Client: The target is a flagellar basal-body/hook protein C-terminal domain-containing protein from Oceanospirillales.

Target sequence: MNLGSTSGSTFSIATAGIQQSTDQVKQAAQQVVEATTARPAQGTVEVTDALIKLKEGEQGVAANAKVLEAADKQIGTLLDIEA

Starting binder: MKKSEKLKLKKKVLKIRKKLEKTVIGKPLGEVSEVASRLEARLSSPGGGETPALIKLALKPVKKVFQLTTNVDNRIIKENEEMEKEIEELKKKS

Backbone model:
């Protein structure tokens, strides 16, 4: 990877991914609260959809956390090599 | 790379990483914590039928996200502290 713009892009990608996945978790969790408050029959179906979205968001956070960790290691390696 | 250039680079990187610590991890962590609190409050409120079980199912992935985000936050904080220590050592050896 190139140091300048690539390093900045990697952090931006990981940052956006974590924020996007966290937003999905937030929205799906709010959907669970609303569905379980409003109507049990419809709430059961919509809660299932929300639970799936929560799991997808969890996996997204985990994946983007790994991307951020990789970017950190690349930056740390570049700083050590440049000695 | 010269010591002075290495020091400048490390300071710039640290500045960026501290901004990441606050905006990327701190803010999402607070938002996930708020969502978890809302779900837990639903468990404590009067509710019938399957609502408590469904809320508990939703809490598992939310708490996992909180754990993952906390782990990333702690890692970034630790690395930022190590970089600050390296900068201090470079200043002393200069």
């Amino acid at each position: 990877m190139n140091l300048g713009s690539t390093s900045g892009s990697t952090f931006s990608i990981a940052t956006a991914g974590i924020q996007q996945s966290t937003d999905q978790v937030k929205q799906a969790a709010q959907q669970v609260v609303e569905a379980t408050t409003a109507r049990p029959a419809q709430g059961t179906v919509e809660v299932t959809d929300a639970l799936i979205k929560l799991k997808e968001g969890e996996q997204g956070v985990a994946a983007n956390a790994k991307v951020l960790e990789a970017a950190d290691k690349q930056i740390g390696t570049l700083l050590d090599i440049e000695a | 790379m010269k010591k002075s250039e290495k020091l400048k680079l490390k300071k710039k990187v640290l500045k960026i990483r501290k901004k990441l610590e606050k905006t990327v991890i701190g803010k999402p962590l607070g938002e996930v914590s708020e969502v978890a609190s809302r779900l837990e409050a639903r468990l404590s409120s009067p509710g019938g039928g399957e609502t408590p079980a469904l809320i508990k199912l939703a809490l598992k992935p939310v708490k996992k996200v909180f754990q993952l985000t906390t782990n990333v936050d702690n890692r970034i904080i630790k690395e930022n502290e190590e970089m600050e220590k390296e900068i201090e050592e470079l200043k002393k050896k200069s």

Consultant: All structures and binding outcomes here are computed predictions, not measurements.

Client: The first trial makes the binder replacements Leu39→Arg, Thr69→Ile and Glu79→Asp. Leu39 rests on target Val33, Thr69 grazes target Val61, and Glu79 sits near the like-charged target Asp72. How does it fare?

Consultant: It ranks worse, so the starting binder remains the parent sequence. Arg39 keeps the Val33 contact and Ile69 meets target Ile18 and Val61, but Asp79 still faces a negative charge. Binder Arg42 loses its hydrogen bonds to target Thr36 and Thr37, which may contribute.

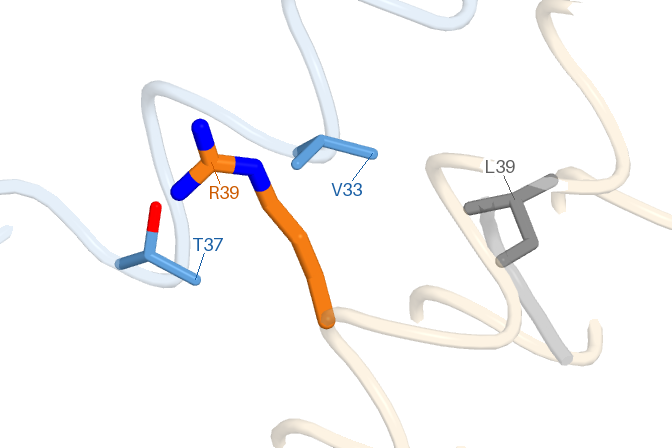
Leu39→Arg near target Val33 and Thr37, with the old binder laid onto the new pose, the old side chain gray, the new one orange and target residues blue. Throughout, dashed lines are the polar contacts of just the one model drawn; the text counts only contacts that most of the models share.

Client: What about Leu9→Arg, Ala58→Met and Val62→Ala? Leu9 touches target Leu79. On the binder's second helix, Ala58 meets target Val32, and Val62 brushes target Val25, Ala29 and Leu54.

Consultant: This is a far poorer predicted binder, with no reliable placement on the target. Methionine may be too large for the alanine's space, though there are no contacts to confirm that.

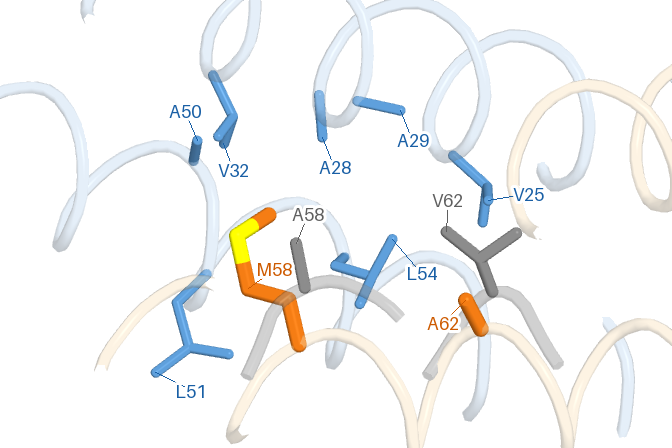
Ala58→Met and Val62→Ala, with target Val25, Ala29, Val32 and Leu54.

Client: And Glu31→Lys, Ile55→Glu and Glu79→Asp? The two original glutamates lie near target Asp23 and Asp72, respectively, while Ile55 leans on target Thr36.

Consultant: That ranks far worse and gives no trustworthy complex. Burying a charge where isoleucine sat could be costly, but no replacement is isolated.

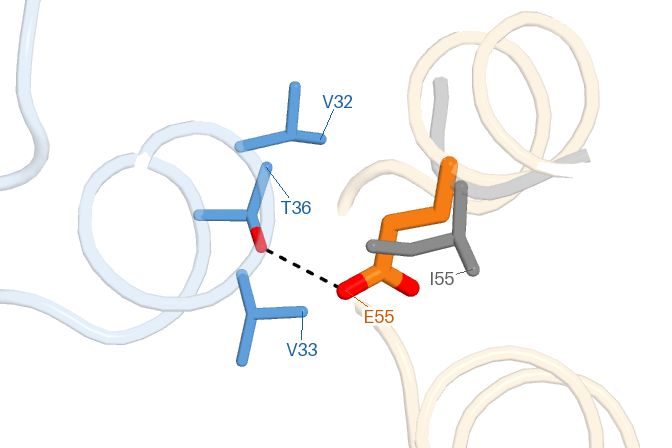
Ile55→Glu beside target Val32, Val33 and Thr36.

Client: Next come Met1→Lys, Leu20→Phe and Glu50→Tyr. Leu20 contacts target Phe11. In the binder's loops, Met1 has no steady partner and Glu50 skims target Thr44.

Consultant: The ranking is about the same, and the parent sequence stays. Phe20 still meets target Phe11, while neither loop residue holds a contact, so the larger ring seems to add little.

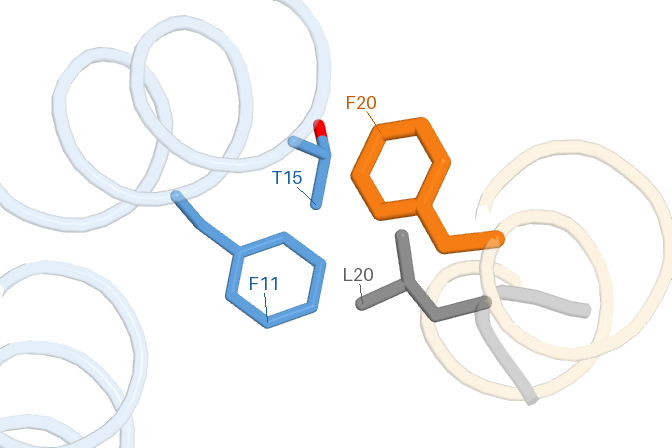
Leu20→Phe with target Phe11 and Thr15.

Client: How about Arg17→Tyr, Leu39→Phe and Glu79→Phe? Arg17 forms a salt bridge with target Asp72, the acid near Glu79, and Leu39 covers target Val33.

Consultant: It is a poorer predicted binder. Tyr17 reaches target Phe11 and Ile75, Phe39 meets target Ala29 and Val33, and Phe79 makes only glancing contact. Binder Arg42 again loses both hydrogen bonds, perhaps outweighing the added packing.

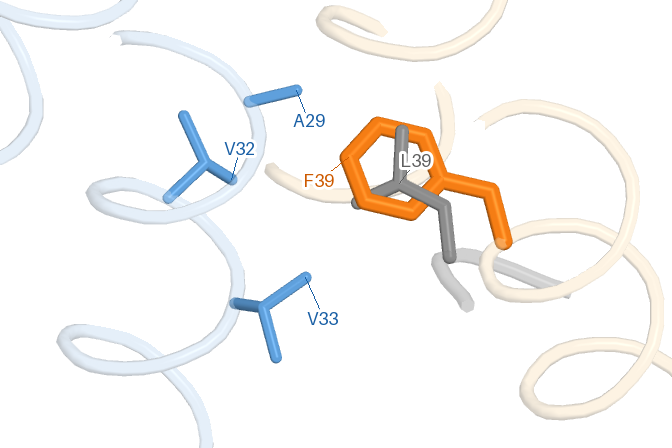
Leu39→Phe with target Ala29, Val32 and Val33.

Client: Then Arg17→Lys, Leu39→Lys and Glu50→Met? These positions bridge to target Asp72, touch its Val33 and graze its Thr44, respectively.

Consultant: This ranks worse. Both lysines keep the old partners, Lys17 adds target Phe11, and Met50 has no steady contact. Binder Val24 and Pro28 lose target Thr15 and Thr22, suggesting that the first helix sits less well.

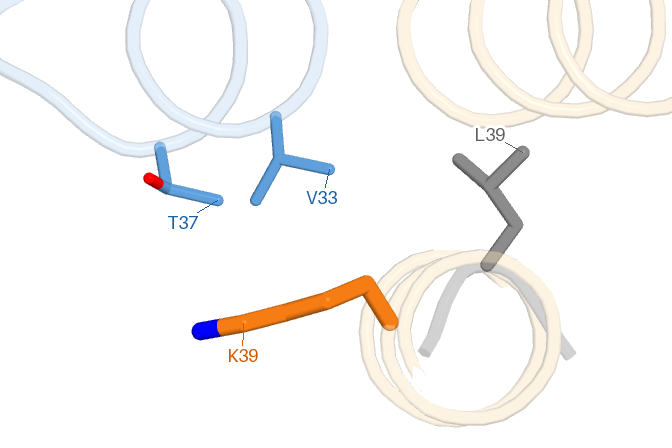
Leu39→Lys near target Val33 and Thr37, with the old binder laid onto the new pose.

Client: What of Arg17→Tyr, Lys64→Thr and Arg75→Leu? The arginines form salt bridges with target Asp72 and Glu69, respectively, and Lys64 lies against target Glu58.

Consultant: It ranks about level with the parent sequence, which is retained. Tyr17 contacts target Phe11 and Ile75 and hydrogen-bonds to its Asp72. Thr64 hydrogen-bonds to target Glu58, and Leu75 touches target Glu69. These interactions may offset the lost salt bridges.

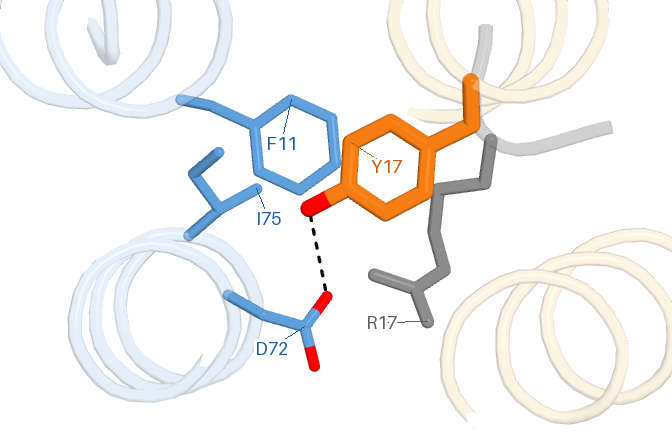
Arg17→Tyr among target Phe11, Asp72 and Ile75.

Client: And Ala58→Leu, Lys64→Glu and Arg75→Glu, whose present partners are target Val32, Glu58 and Glu69?

Consultant: The design ranks far worse, and its binding arrangement is uncertain. Both new acids would face target acids, so repulsion is plausible. Enlarging Ala58 may again cause crowding.

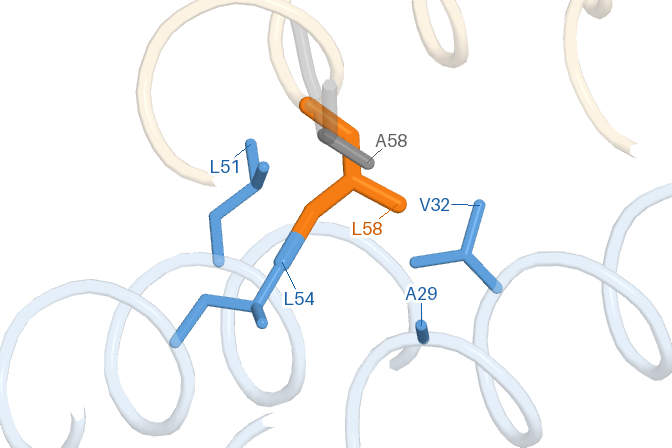
Ala58→Leu with target Ala29, Val32, Leu51 and Leu54.

Client: Next are Leu9→Arg, Val24→Thr and Ile55→Leu, at positions touching target Leu79, Thr15 and Thr36.

Consultant: This is a better predicted binder and becomes the parent sequence. Thr24 keeps target Thr15 and adds its Gln19, Leu55 keeps target Thr36, and Arg9 only grazes target Leu79. Binder Arg17, Leu20 and Ile25 also gain contacts. Threonine, valine-shaped but polar, may suit its polar neighbors, though the credit cannot be divided. Arg9 now looks an unlikely sole cause of the second trial's result.

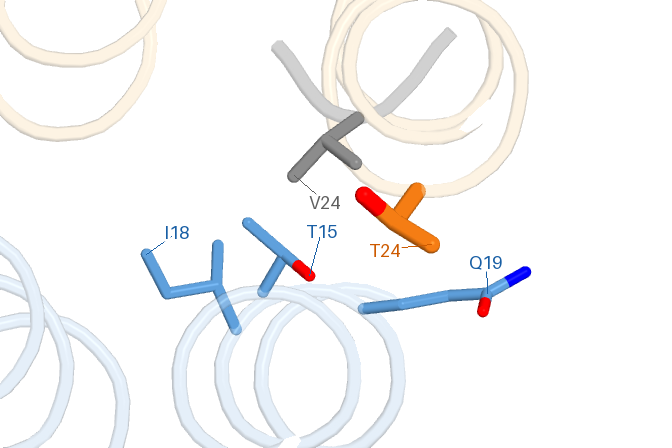
Val24→Thr with target Thr15, Ile18 and Gln19.

Client: What about Pro28→Leu, Pro61→Ile and Glu79→Lys? Pro28 meets target Gln19 and Thr22, Pro61 meets target Leu54 and Glu58, and Glu79 remains near target Asp72.

Consultant: It ranks better, and all three carry forward. Leu28 and Ile61 keep those contacts and add target Ile18 and Lys55, respectively. Lys79 only brushes target Asp72 and Gly76, but the like-charge pairing is gone. Proline lacks the backbone hydrogen that helices use for bonding, so its removal probably also steadies both helices.

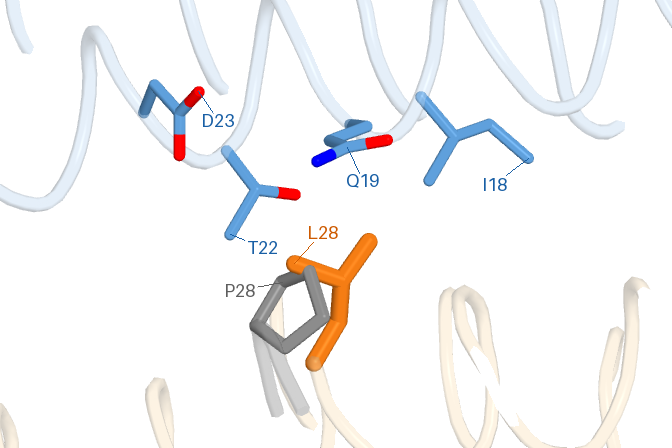
Pro28→Leu with target Ile18, Gln19, Thr22 and Asp23.

Client: Then Ile25→Glu, Leu28→Arg and Leu55→Phe? Ile25 rests on target Thr15 and Ile18, and Leu28 on target Ile18, Gln19 and Thr22. Leu55 now just skims target Val32 and Thr36.

Consultant: The result is a far poorer predicted binder. Phe55 settles against both its neighbors, but Glu25 has no steady partner and Arg28 hardly reaches the target. Both lose target Ile18, which probably needs nonpolar cover.

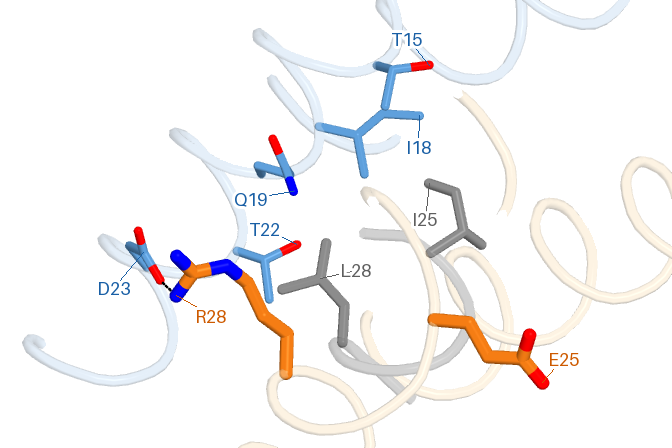
Leu28→Arg and Ile25→Glu with target Thr15, Ile18, Gln19 and Thr22.

Client: How do Thr24→Ile, Arg42→Gln and Leu68→Ile fare? Thr24 touches target Thr15 and Gln19, Arg42 hydrogen-bonds to the target's Thr37 and Thr36 backbone, and Leu68 covers target Val61 and Ala62.

Consultant: Together they rank worse. Ile68 keeps its partners, but Ile24 loses target Gln19 and the shorter Gln42 loses the hydrogen bonds. Those losses are plausible causes.

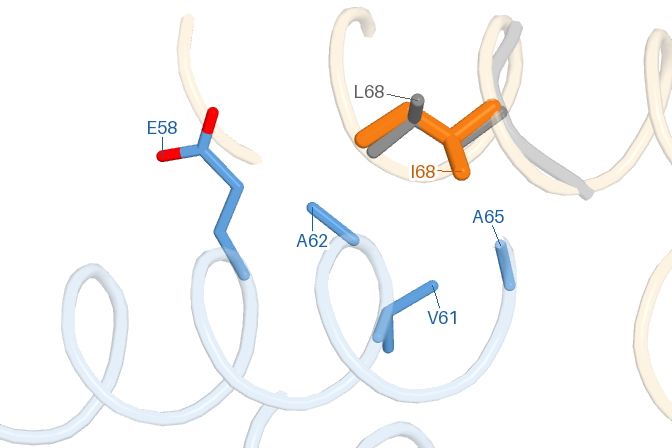
Leu68→Ile with target Glu58, Val61, Ala62 and Ala65.

Client: And Leu28→Trp, Val65→Ile and Val72→Ile? Leu28 spans target Ile18, Gln19 and Thr22; Val65 meets target Val25 and Glu58; Val72 meets target Ile18, Ala65 and Leu68.

Consultant: That ranks far worse. Ile65 holds its contacts, but Trp28 retains only target Thr22 and Ile72 only target Ala65. The extra bulk seems to spoil the fit around target Ile18.

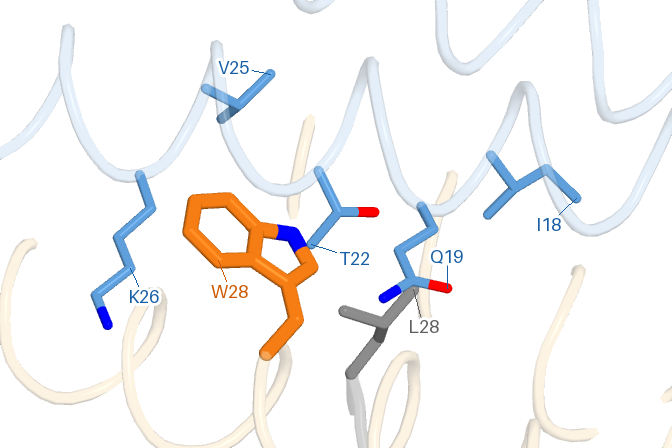
Leu28→Trp with target Ile18, Gln19, Thr22, Val25 and Lys26.

Client: What of Lys10→Arg, Arg17→His and Leu57→Thr? Lys10 touches target Leu79, Arg17 engages target Phe11 and Asp72, and Leu57 lies on target Leu51.

Consultant: This one is a poorer predicted binder. The packing partners remain, but His17 lacks the salt bridge to target Asp72. That may matter, as may placing polar threonine against a leucine.

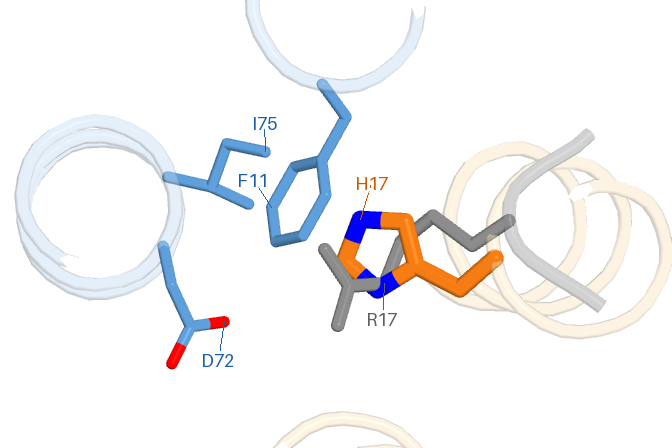
Arg17→His among target Phe11, Asp72 and Ile75.

Client: Next come Val32→Gln, Leu68→Ile and Lys79→Tyr. Binder Val32 grazes target Thr22, binder Leu68 covers target Val61 and Ala62, and Lys79 brushes target Asp72 and Gly76.

Consultant: It ranks worse. Gln32 hydrogen-bonds to target Thr22, Tyr79 meets target Asp72, and Ile68 keeps its partners. However, binder Ile25 loses target Thr15 and Ile18, and binder Val65 loses target Val25, possibly outweighing the gains.

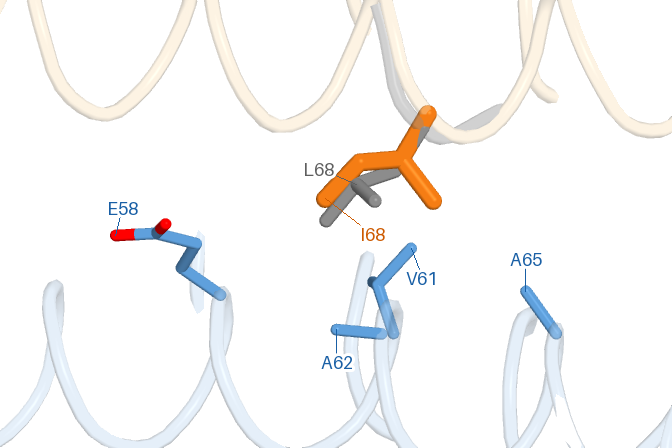
Leu68→Ile beside target Glu58, Val61, Ala62 and Ala65.

Client: How about Arg17→Tyr, Leu20→Ser and Leu54→Ala? Arg17 engages target Phe11 and Asp72, Leu20 touches target Phe11 and Ser12, and binder Leu54 rests on target Val47 and Leu51.

Consultant: This ranks better and becomes the parent sequence. Tyr17 lies against target Phe11 and Ile75 and hydrogen-bonds to its Asp72. Ser20 keeps target Phe11 and hydrogen-bonds to its Thr15, while Ala54 makes only light contact. Binder Arg75 gains salt bridges to target Glu69 and Asp72. Earlier trials with Tyr17 rank worse or level, so any benefit from it seems to depend on the surrounding sequence.

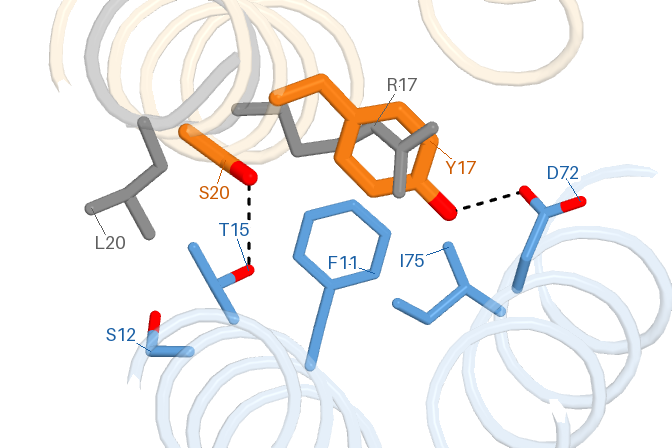
Arg17→Tyr and Leu20→Ser with target Phe11, Ser12, Thr15, Asp72 and Ile75.

Client: Which design is best overall?

Consultant: That one, a far better predicted binder than the start. It carries Leu9→Arg, Arg17→Tyr, Leu20→Ser, Val24→Thr, Pro28→Leu, Leu54→Ala, Ile55→Leu, Pro61→Ile and Glu79→Lys.

Its sequence: MKKSEKLKRKKKVLKIYKKSEKTTIGKLLGEVSEVASRLEARLSSPGGGETPAALKLALKIVKKVFQLTTNVDNRIIKKNEEMEKEIEELKKKS

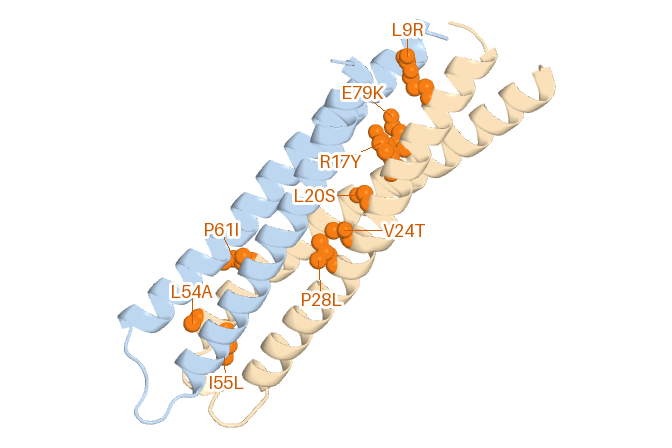
The whole final complex, with the target pale blue, the binder pale orange and side chains that differ from the start as orange spheres.

Client: What does this target want from a binder?

Consultant: The replacements come in groups, so individual preferences are inferences. The predictions favor two helices with medium-sized nonpolar side chains: binder Ile25, Leu28 and Val72 around target Ile18, followed along the interface by binder Leu68, Val65 and Ile61. They also favor keeping binder Ala58 small and retaining Leu39.

Around that core, they favor small hydroxyl-bearing residues at binder positions 20 and 24 near target Thr15 and, in that setting, Tyr17 between target Phe11 and Asp72. Binder Arg42 reaches target Thr37, while binder Arg75 and Lys79 complement the acidic patch at target Glu69 and Asp72.

They disfavor prolines at binder positions 28 and 61, charges at 25, 28 or 55, oversized residues at 28 or 58, and acids facing target Glu58, Glu69 or Asp72.